Biochemist: The target is an ArsR-type helix-turn-helix domain protein from actinomycetes, and its site is a mostly helical surface with a few loop residues. The starting design is a 64-residue minibinder.

Target: MASKKITDVAALKAFAHPLRIRLDRALATAGRATATQLADLVDEPVSLVSYHLRKLAEYGYIEEAPQQSGDGRERWWQPAADVVNMHWKDFADDPEGVAAYVGTSHQIVSARMTNLMAYVDNQAAWPTVWATAAFGGGFLLKLTAAELQEMAEEAAAFQDRWLARSRAAEEAGDTEGREHVELQMYGYPFRP

Starting binder: MLRVLVIPLEKLNKNGRIEPFYFVFDDDDDDDDIYYFFLYLIRTGFSEEDIIKAAKQLLDFFLN

Structure prediction before any mutation:
Amino acid sequence: MASKKITDVAALKAFAHPLRIRLDRALATAGRATATQLADLVDEPVSLVSYHLRKLAEYGYIEEAPQQSGDGRERWWQPAADVVNMHWKDFADDPEGVAAYVGTSHQIVSARMTNLMAYVDNQAAWPTVWATAAFGGGFLLKLTAAELQEMAEEAAAFQDRWLARSRAAEEAGDTEGREHVELQMYGYPFRP
Amino acid sequence: MLRVLVIPLEKLNKNGRIEPFYFVFDDDDDDDDIYYFFLYLIRTGFSEEDIIKAAKQLLDFFLN
């Protein structure tokens, strides 16, 4: 699977709905699923879920999975990409593009923070080995724009290596002792 | 030109935290997009006041 680059407002909107973000995440963790299975996972009616899955498919975030023996006539879904990217520069020259980008960014970040806070709220329920391995934090730097871009490239390379390692294990059937792990990374300038 | 509307909403989640939501619409959204938006709000448990406010914003957006 490859990365998907979001380059227009319709694609931004199609991804950045709260239920669609939850469905995309549920499908990514399941690998492949029917609308009925996804509806159970997100606790929503199948009709509502089916509508949102079709929207995700229309814009290429998910795709129909190959038929497998025993699947019957149900439609099975799978992710179309491992990583979804959007970049300010693709929207910055259009005021409505800016509005869509900012609104989409708010929704995506809000969903990610909700997921992080769920871990924070439930951290005590995890075995010590997992709670100890979990990490987070931030630090303040003083950089040029070129240095920030260089750091972003290093972060992307780091993420690519870990994605490749995770996929290799999955492809080899190495599933014991593995949990889903979310990594969120943000680097941005500010003025105090 | 394609106009965009962002509807910010928030809701108290079951862990006692305020969860923010941001919904994005444009001129190309149709009746199905609007129908499923309100269905989601109702099922998620947004207040009648929030649902009415969202409806007014959408009405104003599409009538202007």
């Amino acid at each position: 699977m490859a990365s998907k680059k979001i380059t227009d407002v319709a694609a931004l909107k199609a991804f950045a709905h709260p239920l669609r973000i939850r469905l995309d995440r549920a499908l990514a963790t399941a690998g492949r699923a029917t609308a009925t299975q996804l509806a159970d996972l997100v606790d929503e009616p199948v009709s509502l879920v089916s509508y949102h899955l079709r929207k995700l498919a229309e814009y290429g975030y998910i795709e129909e999975a190959p038929q497998q023996s025993g699947d019957g006539r149900e439609r099975w879904w799978q992710p179309a990409a491992d990583v979804v990217n959007m970049h300010w520069k693709d929207f910055a020259d259009d005021p409505e593009g800016v509005a869509a980008y900012v609104g989409t960014s708010h929704q995506i970040v809000s969903a990610r923070m909700t997921n992080l806070m769920a871990y924070v709220d439930n951290q005590a329920a995890w075995p010590t080995v997992w709670a100890t391995a979990a990490f987070g934090g931030g630090f303040l730097l003083k950089l040029t724009a070129a240095e920030l871009q260089e750091m972003a490239e290093e972060a992307a390379a780091f993420q690519d290596r870990w994605l490749a390692r995770s996929r290799a294990a999955e492809e080899a059937g190495d599933t014991e002792g593995r949990e889903h792990v979310e990594l969120q990374m943000y680097g941005y300038p500010f003025r105090p | 030109m394609l106009r965009v509307l962002v509807i910010p909403l928030e809701k108290l989640n079951k862990n006692g935290r305020i969860e923010p939501f941001y919904f994005v619409f444009d001129d190309d959204d149709d009746d199905d997009d609007i129908y499923y938006f309100f269905l989601y709000l109702i099922r998620t448990g947004f207040s009648e006041e929030d649902i009415i406010k969202a409806a007014k914003q959408l009405l104003d957006f599409f009538l202007n």

How do they fit together?

Structural biologist: All the structures here are computed, so every effect on binding is a prediction rather than a measurement. The binder's second strand runs past the target's Lys13, Pro18 and the helix bearing Gly103, Gln107 and Ser110. Its first helix faces the target's Pro45, Leu48 and Tyr51. Each round is compared with the incumbent, the best design so far.

Biochemist: What does glutamate in place of the binder's Leu59 do?

Structural biologist: Predicted binding is essentially unchanged. This position, in the second helix, makes no steady contact with the target as either residue, so the new charge has no obvious partner. The starting design remains the incumbent.

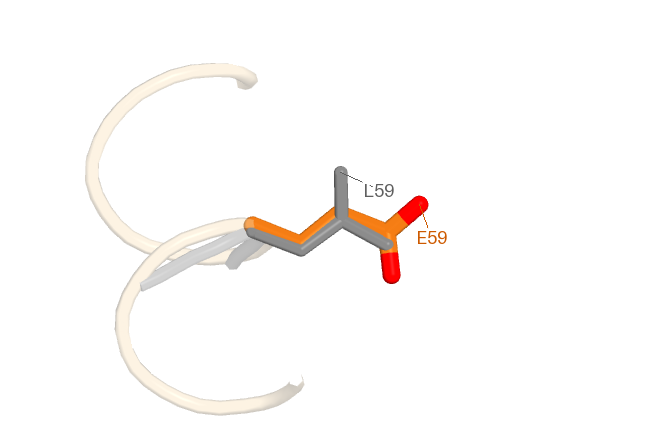
Glutamate in place of Leu59, with the old side chain gray and the new one orange; target residues, blue in these close-ups, are too distant to appear. These views use one predicted model apiece and draw its polar contacts as dashes; only those that persist from model to model count as bonds in the text.

Biochemist: And histidine in place of Pro20, in the second strand?

Structural biologist: Computed binding holds about level. Proline only grazes the target's Ser110, whereas histidine forms a backbone hydrogen bond to it. That bond brings no evident gain, and proline stays.

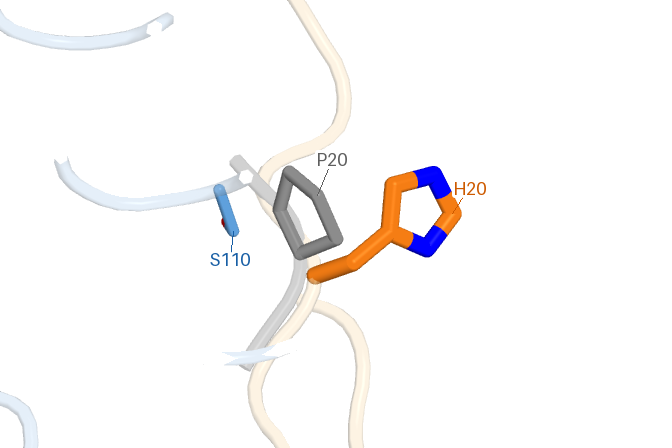
Histidine in place of Pro20, beside the target's Ser110.

Biochemist: What about lysine in place of Asn15?

Structural biologist: The two come out about even in the prediction. From this binder loop, asparagine brushes the target's Asp121, and lysine rests against it. The charges are complementary, but no salt bridge appears, which may be why little changes. Asparagine is retained.

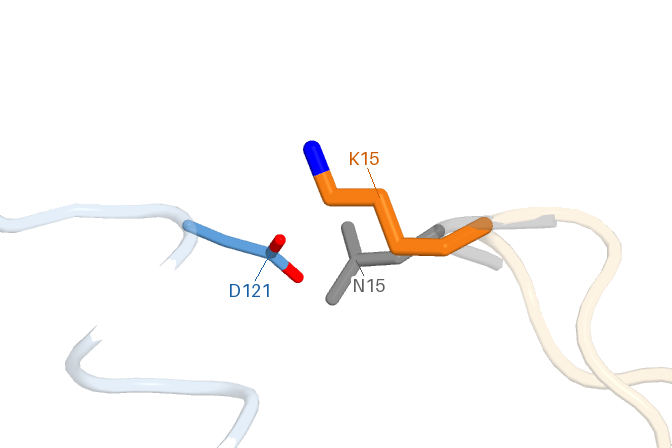
Lysine in place of Asn15, with the target's Asp121.

Biochemist: How does threonine in place of Val24 fare?

Structural biologist: It is expected to be a weaker binder, so valine stays. From the second strand, valine lies against the target's Lys13, Ala100 and Gly103. Threonine keeps only Lys13, although the binder's Pro20 settles onto the target's Ser110. Threonine has much the same shape but exchanges a methyl for a hydroxyl, which probably suits the nonpolar alanine and glycine surface poorly.

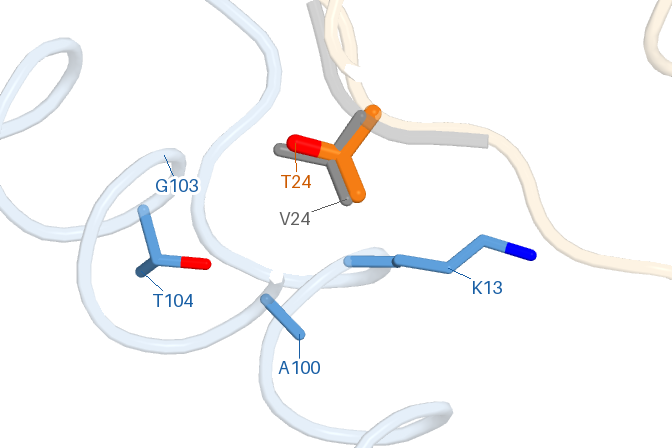
Threonine in place of Val24, with the target's Lys13, Ala100, Gly103 and Thr104.

Biochemist: In the first helix, what happens with leucine in place of Tyr36?

Structural biologist: That design is less likely to bind, by the model, and is set aside. Tyrosine sits against the target's Leu48 and Tyr51. With leucine, the binder has no reliable placement, so I can't describe new contacts. A shorter, nonaromatic side chain plausibly fails to cover the same patch.

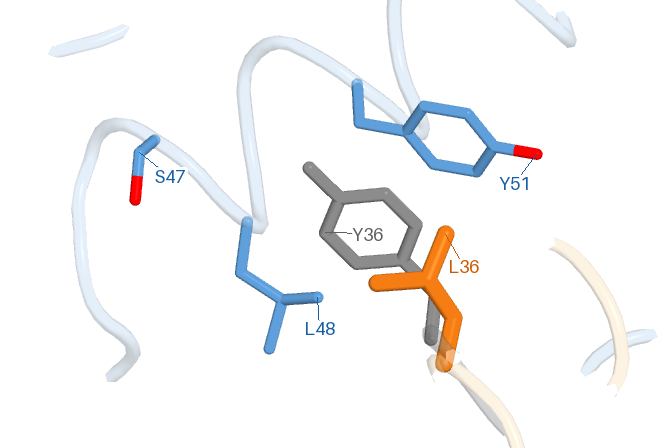
Leucine in place of Tyr36, with the target's Ser47, Leu48 and Tyr51.

Biochemist: A turn along, what of methionine in place of Leu39?

Structural biologist: Predicted binding is much the same. Leucine touches the target's Leu48, and the longer, flexible methionine reaches Pro45 as well. Either hydrophobic residue seems adequate, and the incumbent keeps leucine.

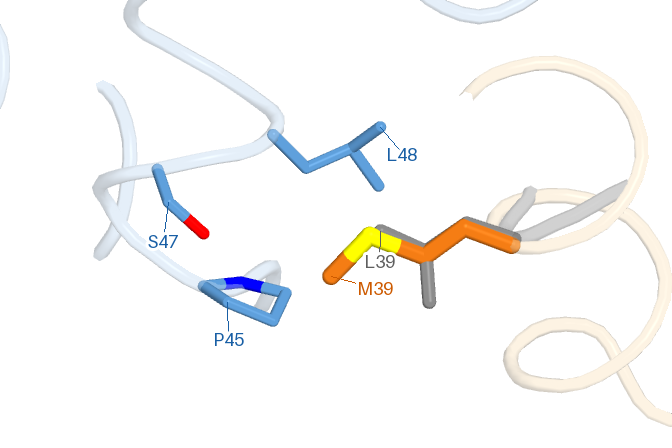
Methionine in place of Leu39, near the target's Pro45, Ser47 and Leu48.

Biochemist: Suppose threonine in place of Val24 is combined with phenylalanine in place of Tyr40?

Structural biologist: The pair comes out behind in the prediction, and neither is kept. In the incumbent, Val24 meets the target's Lys13, Ala100 and Gly103, while Tyr40, in the first helix, meets His17, Pro18 and Leu19. The variant's position on the target is uncertain. Threonine was unfavorable alone, so this round says little about phenylalanine.

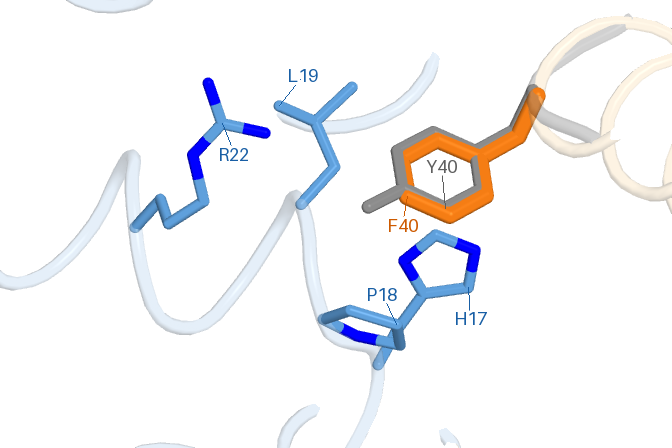
Phenylalanine in place of Tyr40, one of the paired replacements, with the target's His17, Pro18, Leu19 and Arg22.

Biochemist: And glutamine in place of Phe21, together with glutamate in place of Asp32?

Structural biologist: Computed binding goes up, and this becomes the incumbent. In the second strand, glutamine lies against the target's Pro18 as phenylalanine did. In the first helix, aspartate scarcely reached the target's Tyr51, but glutamate, one methylene longer, leans on it and forms a salt bridge with Arg54. The binder's Tyr40 also picks up the target's Leu48. The extra reach is an attractive explanation, but with both replacements arriving together, neither can take the credit.

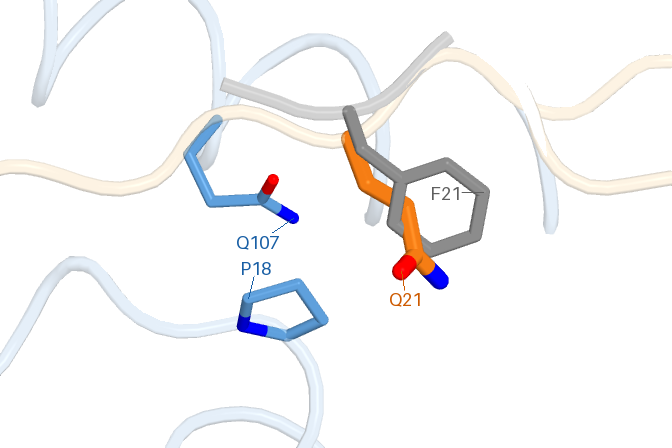
Glutamine in place of Phe21, one of the paired replacements, with the target's Pro18 and Gln107.

Biochemist: What does arginine in place of that Glu32 do?

Structural biologist: Predicted binding is sharply reduced. Glutamate had the target's Tyr51 and Arg54 as partners, while the arginine variant has no dependable arrangement on the target. Reversing the charge would remove the salt bridge and probably bring repulsion from Arg54. Glutamate stays.

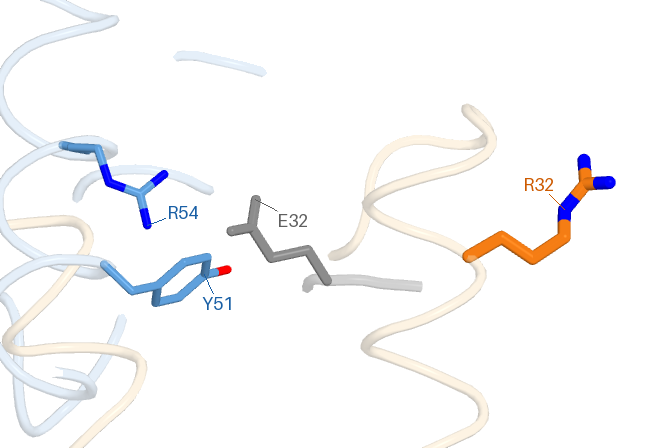
Arginine in place of Glu32, overlaid on the earlier design's pose, with the target's Tyr51 and Arg54.

Biochemist: What about phenylalanine in place of Tyr40 on its own?

Structural biologist: By the model, it is less likely to bind, so tyrosine is kept. Phenylalanine preserves tyrosine's contacts with the target's His17, Leu19 and Leu48, and adds Pro18. Elsewhere, the binder's Arg17 loses the target's Met117, and its Val24 loses Gly103. Removing the hydroxyl may shift how the binder sits, but the local contacts don't explain the decline.

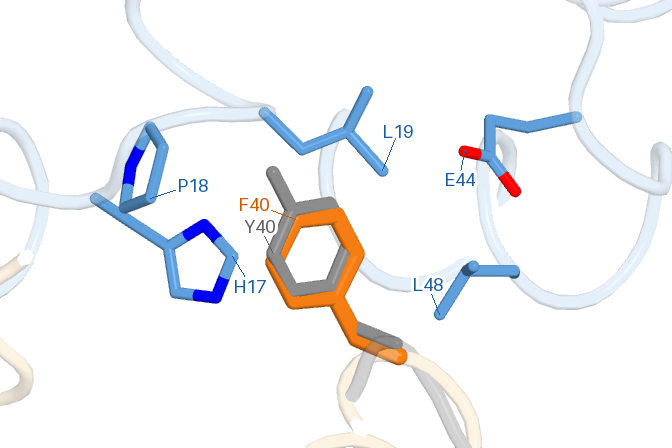
Phenylalanine in place of Tyr40, with the target's His17, Pro18, Leu19, Glu44 and Leu48.

Biochemist: Further along the first helix, how does histidine in place of Arg43 do?

Structural biologist: It comes out ahead in the prediction and becomes the incumbent. Arginine formed a salt bridge with the target's Glu44 and lay against Pro45. Histidine keeps Pro45 and gives up the bridge. Meanwhile, the binder's Thr44 gains a hydrogen bond to the target's Glu44, and its Val24 gains contact with the target's Thr104. The compact ring may let the binder seat better, outweighing the lost charge pair.

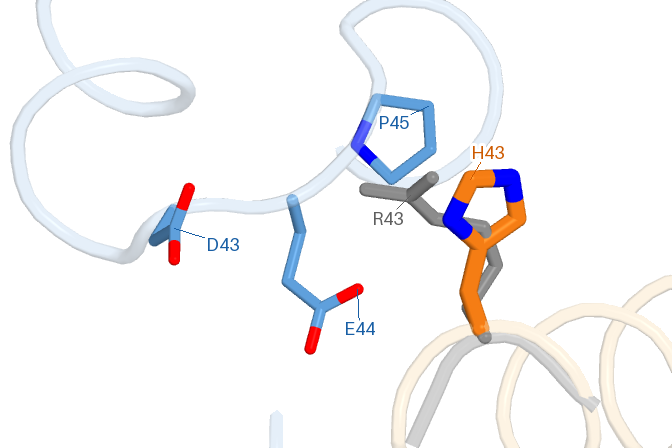
Histidine in place of Arg43, with the target's Asp43, Glu44 and Pro45.

Biochemist: With that histidine present, what does arginine in place of Glu32 give?

Structural biologist: Computed binding again drops steeply, and the incumbent stands. Glutamate's contact with the target's Tyr51 and its bridge to Arg54 give way to a complex the model cannot place with confidence. The same result in both backgrounds supports the inference that this basic part of the target disfavors positive charge.

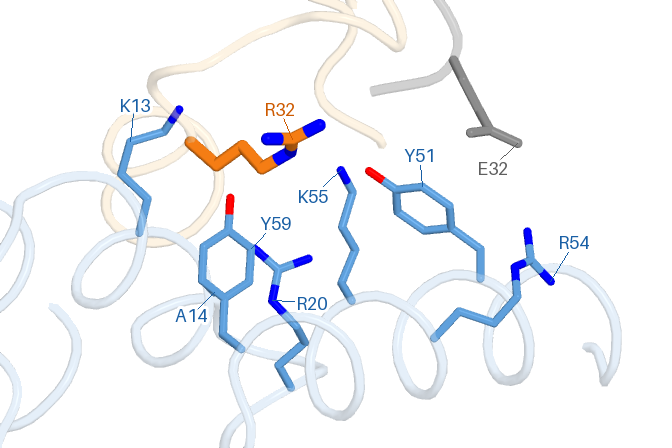
Arginine in place of Glu32, overlaid on the earlier design's pose, with target residues including Tyr51, Arg54 and Lys55.

Biochemist: And lysine in place of the binder's Thr44?

Structural biologist: Predicted binding is reduced, so lysine is dropped. Threonine hydrogen-bonds to the target's Glu44. Lysine might seem a natural partner for that acid, but it loses the bond and ends up near the target's Arg22, where the like charges probably repel. The salt bridge from the binder's Lys14 to the target's Asp43 also disappears.

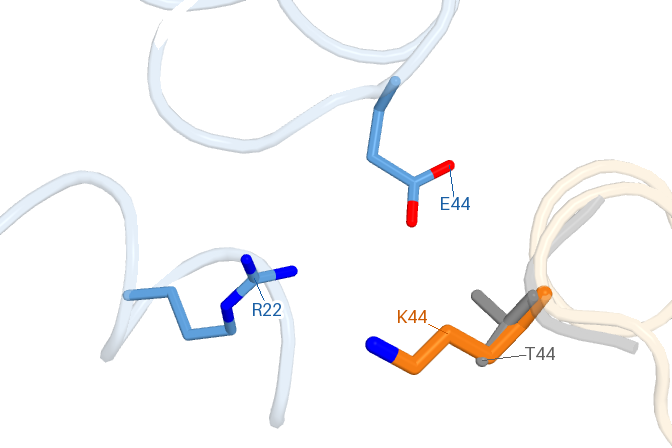
Lysine in place of Thr44, with the target's Arg22 and Glu44.

Biochemist: What about asparagine in place of Thr44?

Structural biologist: This is expected to be a stronger binder, and it takes over as incumbent. Like threonine, asparagine hydrogen-bonds to the target's Glu44, and it brings no positive charge toward Arg22. Its amide may offer better geometry than the hydroxyl, though the contacts alone don't distinguish them.

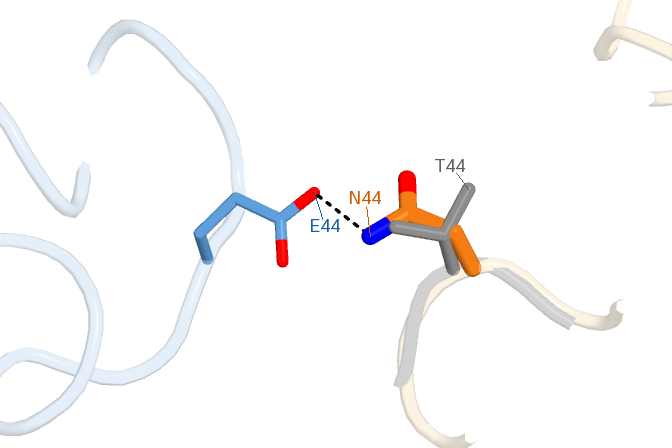
Asparagine in place of Thr44, with the target's Glu44.

Biochemist: How about aspartate in place of Glu32, along with isoleucine in place of Leu39?

Structural biologist: Predicted binding is about unchanged, and the incumbent stays. Aspartate loses the bridge to the target's Arg54 and only skims Tyr51. Isoleucine touches the target's Leu48 as leucine did, and the binder's Tyr40 loses the target's His17. The replacements could offset each other, but the result cautions against calling that bridge essential, or crediting it with the earlier gain.

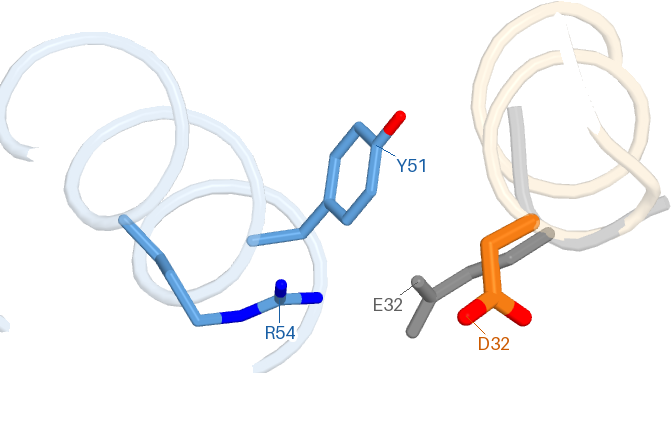
Aspartate in place of Glu32, one of the paired replacements, with the target's Tyr51 and Arg54.

Biochemist: Which design is best overall?

Structural biologist: The one carrying Gln21, Glu32, His43 and Asn44. It comes out far ahead of the start in the prediction, with a confidently modelled interface.

Final binder: MLRVLVIPLEKLNKNGRIEPQYFVFDDDDDDEDIYYFFLYLIHNGFSEEDIIKAAKQLLDFFLN

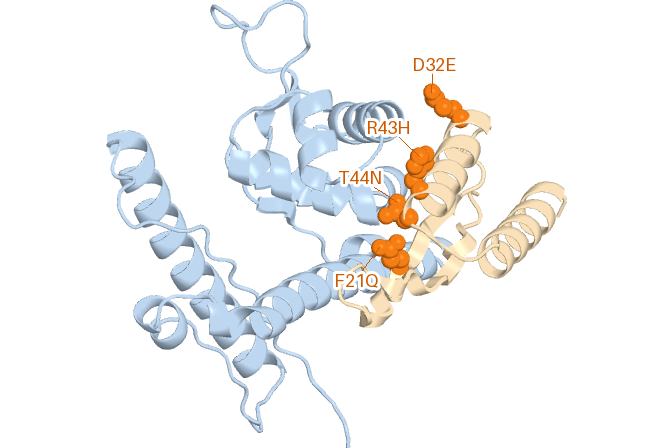
The whole final complex, with the target pale blue, the binder pale orange and side chains that differ from the start as orange spheres.

Biochemist: So what does this target want from a binder?

Structural biologist: The predictions favor nonpolar contact flanked by suitable polar groups. On the binder, that means valine at 24, against the target's Lys13 and Gly103, and tyrosines at 36 and 40, around the target's Leu48. Position 39 appears to accept various aliphatic side chains. Position 32 favors an acid over arginine, facing the target's Arg54. Near the target's Glu44 and Pro45, the preference is for histidine at 43 and a small, neutral hydrogen-bond donor at 44, particularly asparagine.

Other contacts persist but are untested. The binder's Val4, Val6, Tyr22 and Phe23 add packing, its Asp26 and Asp29 pair with the target's Lys13, its Asp33 with the target's Lys55, and its Arg17 with the target's Asp121.

The predictions argue against putting a hydroxyl at binder position 24, losing the ring at 36, or removing the hydroxyl at 40. They also disfavor lysine at 44 and, most strongly, arginine at 32, both of which would bring positive charge toward a target arginine.